User: The target is a nucleoside phosphorylase domain-containing protein from a Gammaproteobacteria bacterium: MKRSDQNETPFLIGVLGGTVTTEDTNHTKTAGSSATPFGEPSAALQNLDMGLANVAFMARHGHPHAIAPHDINYRANLWALYEASVSAIIAIYAVGAIRNDLVIGDIVIPDQIIDYTWGREGSFNAKLGLNHFDFSEPFNAVVRQHLISSAKESGHSVHTTATYGCTQGPRLETSAEIERLRRDGCDLVGMTAMPEAALARELNIPFGGICLIVNAAAGRSDGPIRHQEISLAVARNSANLLDIVGRAARALGDILG

The starting minibinder has 63 residues: MDKDIVTVPFKVLDRPFIILVKGPYSFLYQVKNGEATDEDIEEAIEEFKKEIKKSNGKQLSLF

In silico complex, binder last:
């Protein structure tokens, strides 16, 4: 049990994403501290009131100083969520499409990762001790199940399997690099799923991902969408993705809290 | 006026939000009360413009 049972305290689901701002509420302030044993997180946790589910939101790229994917202090971010006693984490990712059936605006719930990153601090082992934990399934099955069922409940179509190829950044990939990822079995390309998934596993926090396709990967076609329609497709499907996340957060809180 | 800004009001459960997108920039605005009104959308647009300026051309996105 990660925290004391104060029965009137609502359960808390962590969400990792980009930037969320509300201008005016004194109630967006989080209870968490700004420092961790691993340094400062990208930003202070924000509480988002998503109806019947409270969400602790971490802006992984920070604000207003956008942090490049390879410079993010992933350990501090995950530790801050851990100290806030989140019961599960839903990570939101913008990705490029490698697999041919994926188009801009599609929502994808990945089930596998291939890690191509390097030099990122990827373990709490100096503090928690050495653990050769099982990582065959990097995304938690219960979190994935609730993301998938929440999408169905809301009527939003999703792809329910994909391998997330995690590259170092900050530059985008060459077309040859994307062909390598495709041959390796990657369906998506992004820059931030590792070491988030591994760190969550070390903390024994159920962790799942949900991705929005925002471009074709290098050397691939954007498909039939016209240039001026891209912003609307991204905006509409971002709203759909957040609806799925909110529904899943509620469902997970009921089961894991 | 700013026809490049796409807005999508939506709800998560009973809470209203607005997604705003302009090129590489995206922004989530939480509406304070009830349903998102036209005034809420205009306010969200003004806040989004302010946040784009504060970013100094750096990334401002939901992801």
């Amino acid at each position: 049990m990660k925290r004391s049972d104060q029965n009137e305290t609502p359960f808390l689901i962590g969400v990792l994403g980009g930037t969320v701002t509300t201008e005016d509420t004194n109630h967006t302030k989080t209870a968490g501290s700004s420092a961790t044993p691993f340094g400062e997180p990208s930003a202070a946790l924000q509480n988002l009131d998503m109806g019947l589910a409270n969400v602790a939101f971490m802006a992984r790229h920070g604000h207003p100083h956008a942090i490049a994917p390879h410079d993010i202090n992933y350990r501090a971010n995950l530790w801050a969520l851990y100290e806030a006693s989140v019961s599960a984490i839903i990570a939101i990712y913008a990705v490029g499409a490698i697999r041919n059936d994926l188009v801009i605006g599609d929502i994808v719930i990945p089930d596998q990762i291939i890690d191509y990153t390097w030099g990122r601090e990827g373990s709490f082992n100096a503090k928690l001790g050495l653990n050769h934990f099982d990582f065959s399934e990097p995304f938690n099955a219960v979190v994935r199940q609730h993301l998938i069922s929440s999408a169905k409940e809301s009527g939003h179509s999703v792809h329910t399997t994909a391998t997330y190829g995690c590259t170092q950044g900050p530059r985008l990939e060459t077309s040859a690099e994307i062909e390598r990822l495709r041959r390796d079995g990657c369906d998506l390309v992004g820059m931030t799923a590792m070491p988030e998934a591994a760190l969550a596993r070390e903390l024994n926090i159920p962790f799942g991902g949900i991705c929005l396709i925002v471009n074709a990967a290098a050397g691939r076609s954007d498909g039939p969408i016209r240039h001026q329609e891209i912003s609307l497709a991204v905006a509409r499907n971002s709203a759909n993705l957040l609806d799925i996340v909110g529904r899943a957060a509620r469902a997970l809180g009921d089961i894991l809290g | 006026m700013d026809k490049d800004i796409v807005t999508v009001p939506f709800k998560v459960l009973d809470r209203p939000f607005i997604i705003l997108v302009k090129g590489p920039y995206s922004f989530l605005y939480q509406v304070k009360n009830g349903e998102a009104t036209d005034e809420d959308i205009e306010e969200a647009i003004e806040e989004f413009k302010k946040e784009i300026k504060k970013s100094n051309g750096k990334q401002l996105s939901l992801f």

Where does it sit?

Model: Its strands lie against the target helix spanning S231 to R250, the patch around M50, and the G18 to E23 loop. Binder F63 nestles against target I92, Y93, A94 and L212. All structures and outcomes here are computed predictions, untested by experiment.

User: Binder strand residue R15 touches target M50 and forms a salt bridge with D49, while binder F27 touches target T21. Is the effect of R15T with F27N on affinity positive, negative, or null?

Model: Strongly negative, as predicted, so the starting design remains the current lead. No reliable pose emerges. Losing the charge pair, the aromatic packing or both could be responsible.

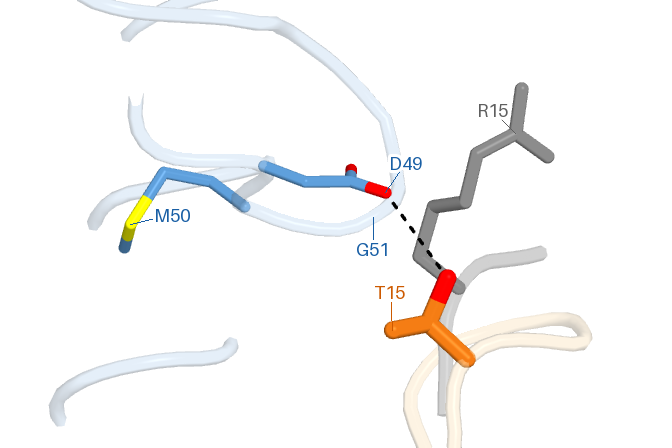
R15T near target D49, M50 and G51, with the old side chain gray, the new orange and target residues blue. Each close-up shows one of several predicted models, with close polar atoms joined by dashes; only those that persist from model to model count as bonds in the text.

User: Binder helix residue K54 grazes target H63 and P64. If we make K54E, do we lose affinity?

Model: No, predicted affinity is kept. Glutamate skims target P64 and H65, probably too lightly for charge to matter. The current lead stays.

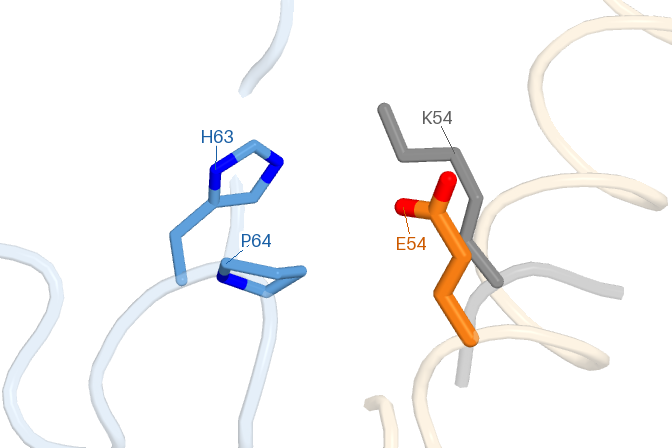
K54E beside target H63 and P64.

User: Binder loop residue L13 touches target G51, and strand residue I19 meets target A235, S238 and A239. Evaluate the effect of L13Q with I19F.

Model: Predicted affinity decreases, so neither is kept. Glutamine touches target M50 and hydrogen-bonds to R250. Phenylalanine trades target A239 for L242, and binder F63 loses its hydrogen bond to target R60. The bulky ring may shift the binder, though either mutation could be responsible.

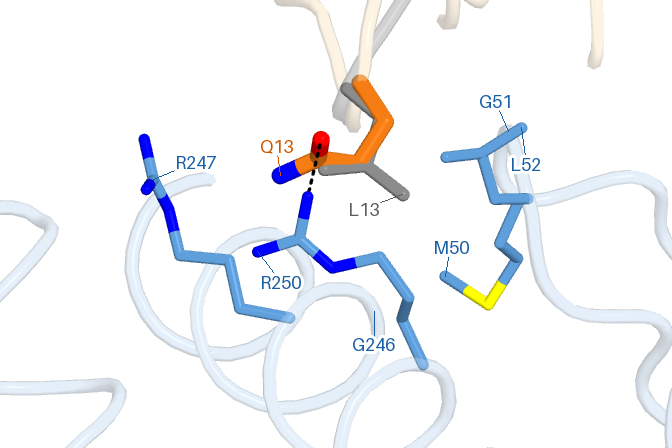
L13Q near target M50, G51 and R250.

User: Binder helix residue E47 has no lasting target contact. Rate E47K: helps, hurts, or neutral?

Model: Neutral in the model, and not adopted. Lysine only brushes target T21, apparently adding little.

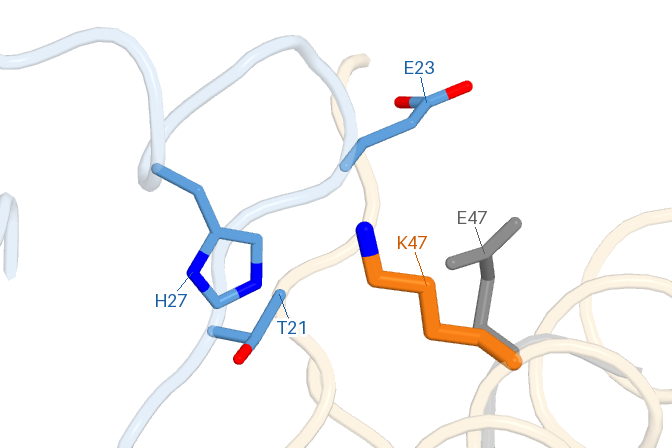
E47K near target T21, E23 and H27.

User: On the binder's strands, V21 meets target S231 and A235, and Y29 grazes target T21. Is V21Q with Y29S positive, negative, or null?

Model: Null, by prediction, so the current lead stands. Glutamine retains only target S231, serine still grazes T21, and binder L13 leaves target G51. These contacts seem to tolerate some loosening.

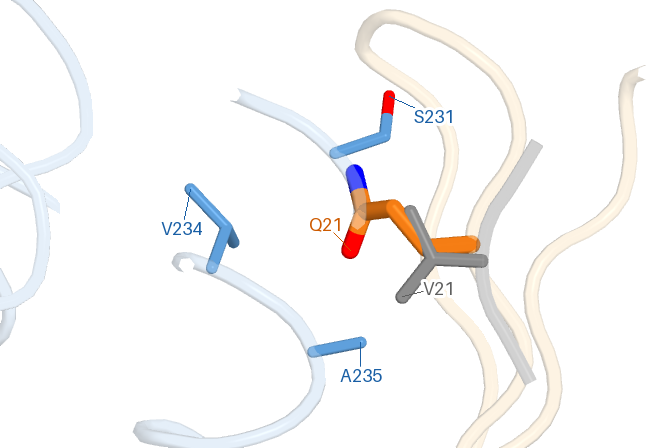
V21Q beside target S231, V234 and A235.

User: Also on the strands, F17 brushes target D49, and L28 rests against target V20 and L242. Do F17Y and L28I together cost affinity?

Model: Yes, predicted affinity falls, and the mutant is dropped. Its placement is uncertain. Isoleucine branches nearer the backbone and may fit leucine's space poorly, but tyrosine's hydroxyl could also matter.

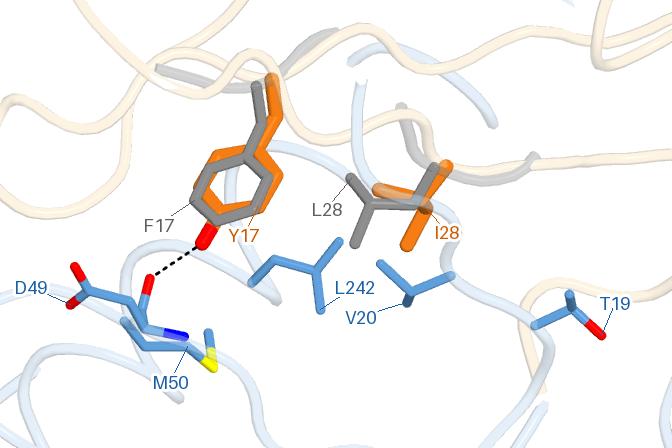
L28I and F17Y with target V20, D49 and L242.

User: Binder loop residue G23 skims target S231. Evaluate G23S.

Model: No discernible effect on predicted affinity, so glycine stays. A backbone hydrogen bond to target S231 appears, and binder V12 and F17 reach target L242 and L48, respectively. Binder E51 loses its hydrogen bond to target H63, perhaps offsetting those gains.

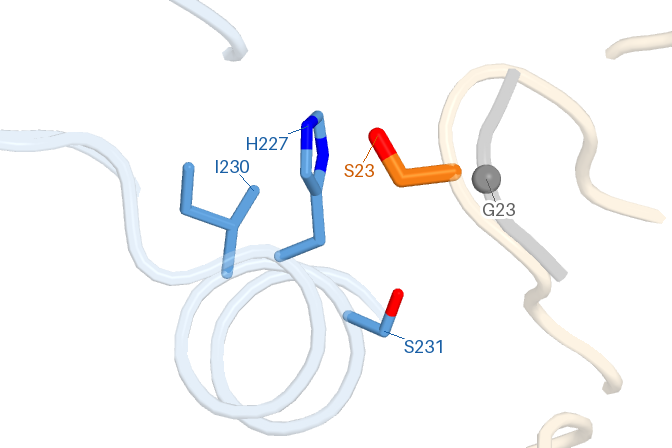
G23S near target H227, I230 and S231.

User: Binder strand residue K11 only just reaches target D243. Does K11N help, hurt, or do neither?

Model: It hurts predicted affinity and is discarded. Asparagine makes the same faint contact, so the interface offers no explanation. Its low preference for strands might contribute.

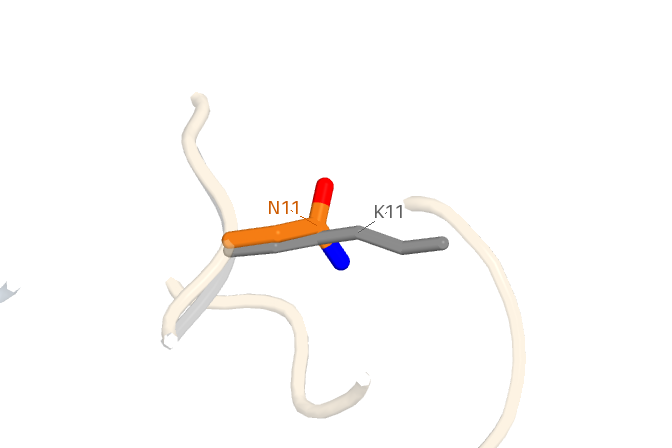
K11N, with no target residue close enough to draw.

User: Binder L13 touches target G51, and binder F27 touches target T21. Is L13G with F27M positive, negative, or null?

Model: Negative in the prediction, leaving the current lead unchanged. Methionine holds target T21, while glycine merely grazes L52. Although binder V12 and F17 gain packing, glycine may make the loop too flexible.

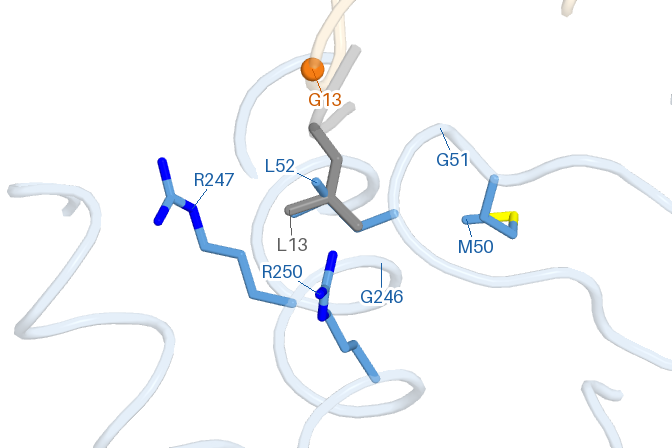
L13G near target G51, L52 and R250.

User: Binder loop residue D4 has no steady partner, while strand residue V12 sits against target M50, D243 and G246. If we make D4E and V12D, do we lose affinity?

Model: Yes, predicted affinity falls sharply, and both are dropped. No dependable pose remains. The likelier cause is burying a carboxylate beside the target's nonpolar M50 and acidic D243.

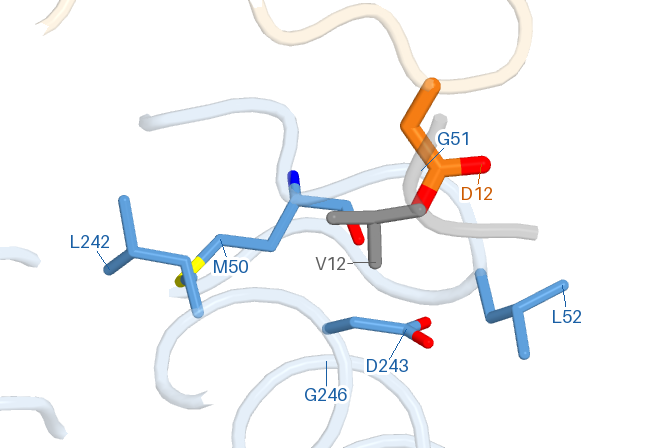
V12D among target M50, D243 and G246.

User: Binder helix residue E43 lies near the like-charged target E23, and loop residue L60 touches target T19. Evaluate E43K with L60I.

Model: Predicted affinity is about the same, so neither is adopted. Lysine forms a salt bridge with target E23, and isoleucine keeps T19. Binder K58 and Q59 also gain contacts. The bridge may be worth little, or isoleucine may offset it.

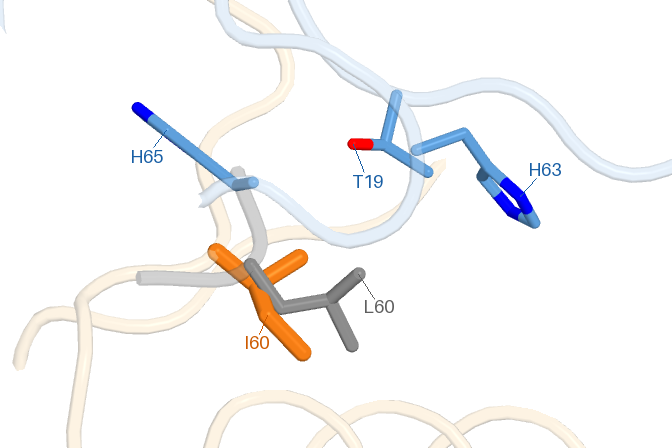
L60I near target T19, H63 and H65.

User: Binder L28 leans on target V20 and L242, and loop residue K58 brushes target A66. Rate L28K with K58L.

Model: It hurts predicted affinity badly and is rejected. The mutant has no trustworthy pose, plausibly because lysine brings charge into a hydrophobic contact.

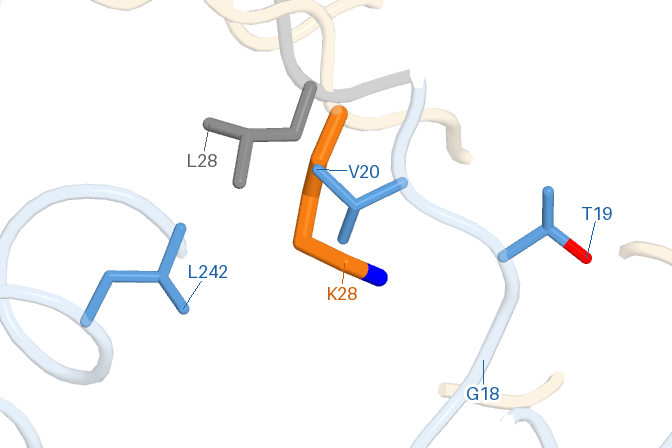
L28K beside target T19, V20 and L242.

User: Binder F17 grazes target D49, and strand residue Q30 touches target T22. Is F17K with Q30Y positive, negative, or null?

Model: Strongly negative in the model, so the current lead stays. Without a reliable pose, contacts cannot show which mutation is responsible.

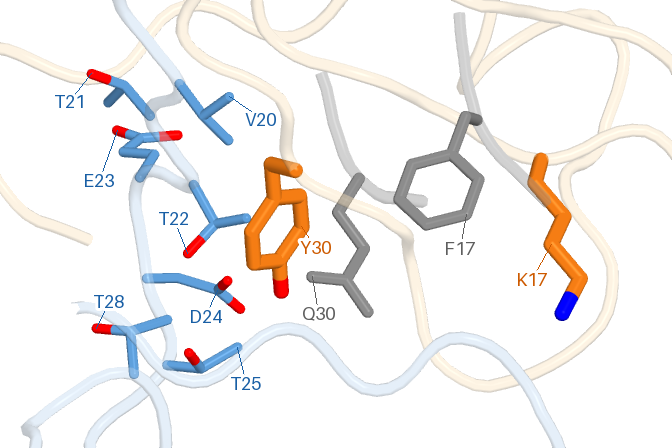
The Q30Y, F17K mutant laid onto the current lead's pose, near target T21, T22 and E23.

User: Binder I19 faces A235, S238 and A239 on the target helix. If we make I19V, do we lose affinity?

Model: No, we gain predicted affinity, and this mutant becomes the current lead. Valine has the same partners, so contacts alone do not explain it. A smaller side chain may let the strand settle more comfortably against the helix.

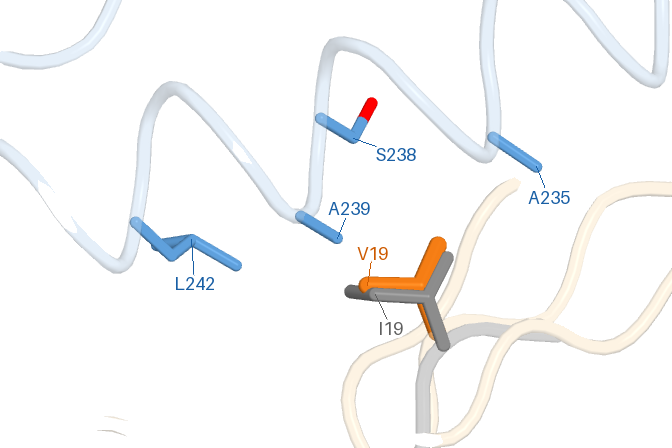
I19V against target A235, S238 and A239.

User: Binder F27 touches target T21, and loop residue Q59 touches and hydrogen-bonds to target H61. Evaluate F27M with Q59Y.

Model: Predicted affinity increases, and both join I19V in the current lead. Methionine spans target T19 and T21. Tyrosine keeps target H61, adding packing and a backbone hydrogen bond with H65. Binder L28 gains backbone pairing with target T19. Both mutations may improve the fit to these loops, and neither is tested alone.

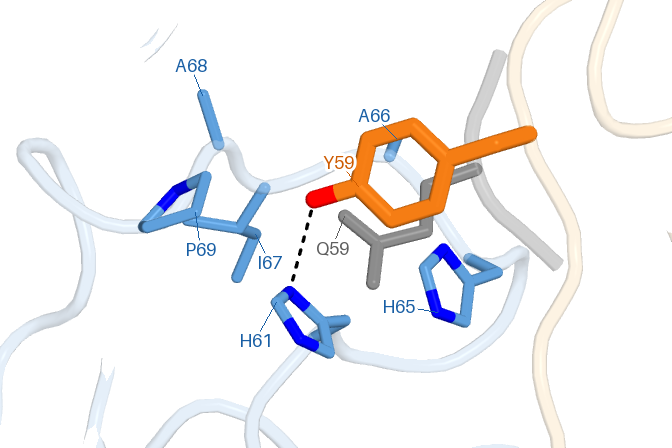
Q59Y near target H61, H65 and A68.

User: Binder Q30 now pairs its backbone with target T21 and E23, touches T22, and hydrogen-bonds to the D49 backbone. Rate Q30Y.

Model: It hurts predicted affinity, so glutamine stays. Tyrosine keeps target T21 and T22, adding a backbone hydrogen bond to the latter, but loses the E23 and D49 bonds. The slender amide probably links these target segments better than a ring can.

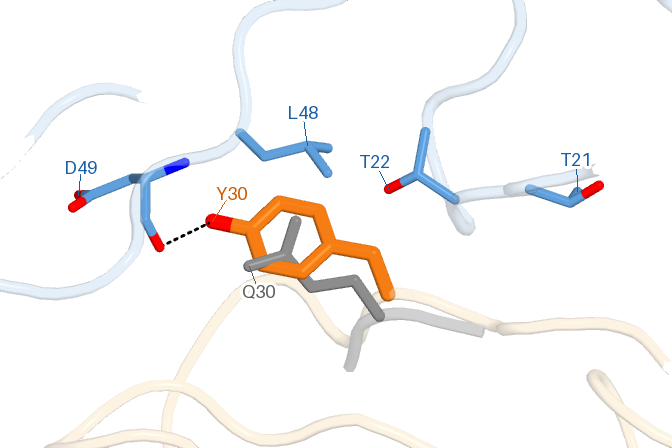
Q30Y near target T21, T22 and D49.

User: Binder V12 meets target M50, D243 and G246, and binder E43 still faces target E23. Is V12I with E43K positive, negative, or null?

Model: Positive, by prediction, and both enter the current lead. Isoleucine trades target D243 for L242, while lysine packs against target E23 and forms a salt bridge. Binder Y29 and Q30 add hydrogen bonds to that loop. Better hydrophobic packing and charge pairing may both contribute, though E43K brings no gain alongside L60I.

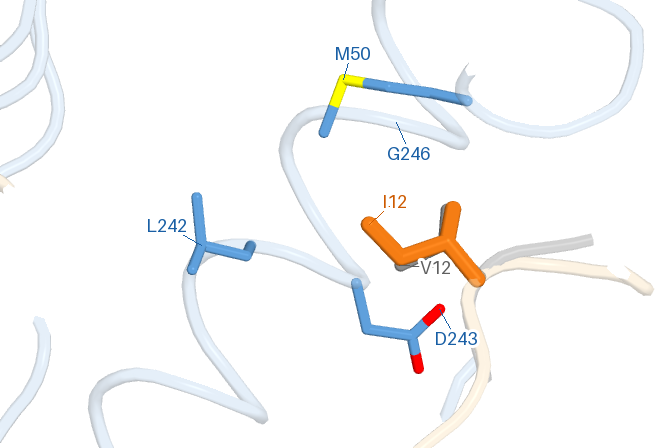
V12I among target M50, L242, D243 and G246.

User: Which design is best overall?

Model: The one carrying V12I, I19V, F27M, E43K and Q59Y, which has a confidently modelled interface and is predicted to bind far better than the start: MDKDIVTVPFKILDRPFIVLVKGPYSMLYQVKNGEATDEDIEKAIEEFKKEIKKSNGKYLSLF

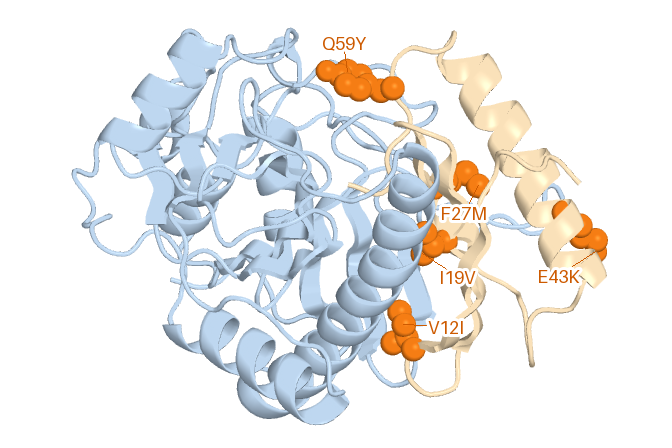
The final complex, with the target pale blue, the binder pale orange and mutated side chains as orange spheres.

User: What does this target want from a binder?

Model: The predictions favor a hydrophobic face against the target helix, built from binder V6, V8, F10, I12 and a compact valine at 19. Binder F63 supplies an aromatic ring against the target's strands.

Along the target's G18 to E23 loop, they favor backbone pairing through binder positions 28, 30, 61 and 62, with leucine at 28 and glutamine at 30. Flexible methionine at 27, positive lysine at 43 and aromatic tyrosine at 59 are supported only in combinations, and that tyrosine ends up against target A68 instead of the histidines.

They also favor retaining binder K11, L13 and R15, which pairs with target D49. Avoid tyrosine at 30 and, judging from paired mutations, charge at 12 or 28 and extra bulk at 19.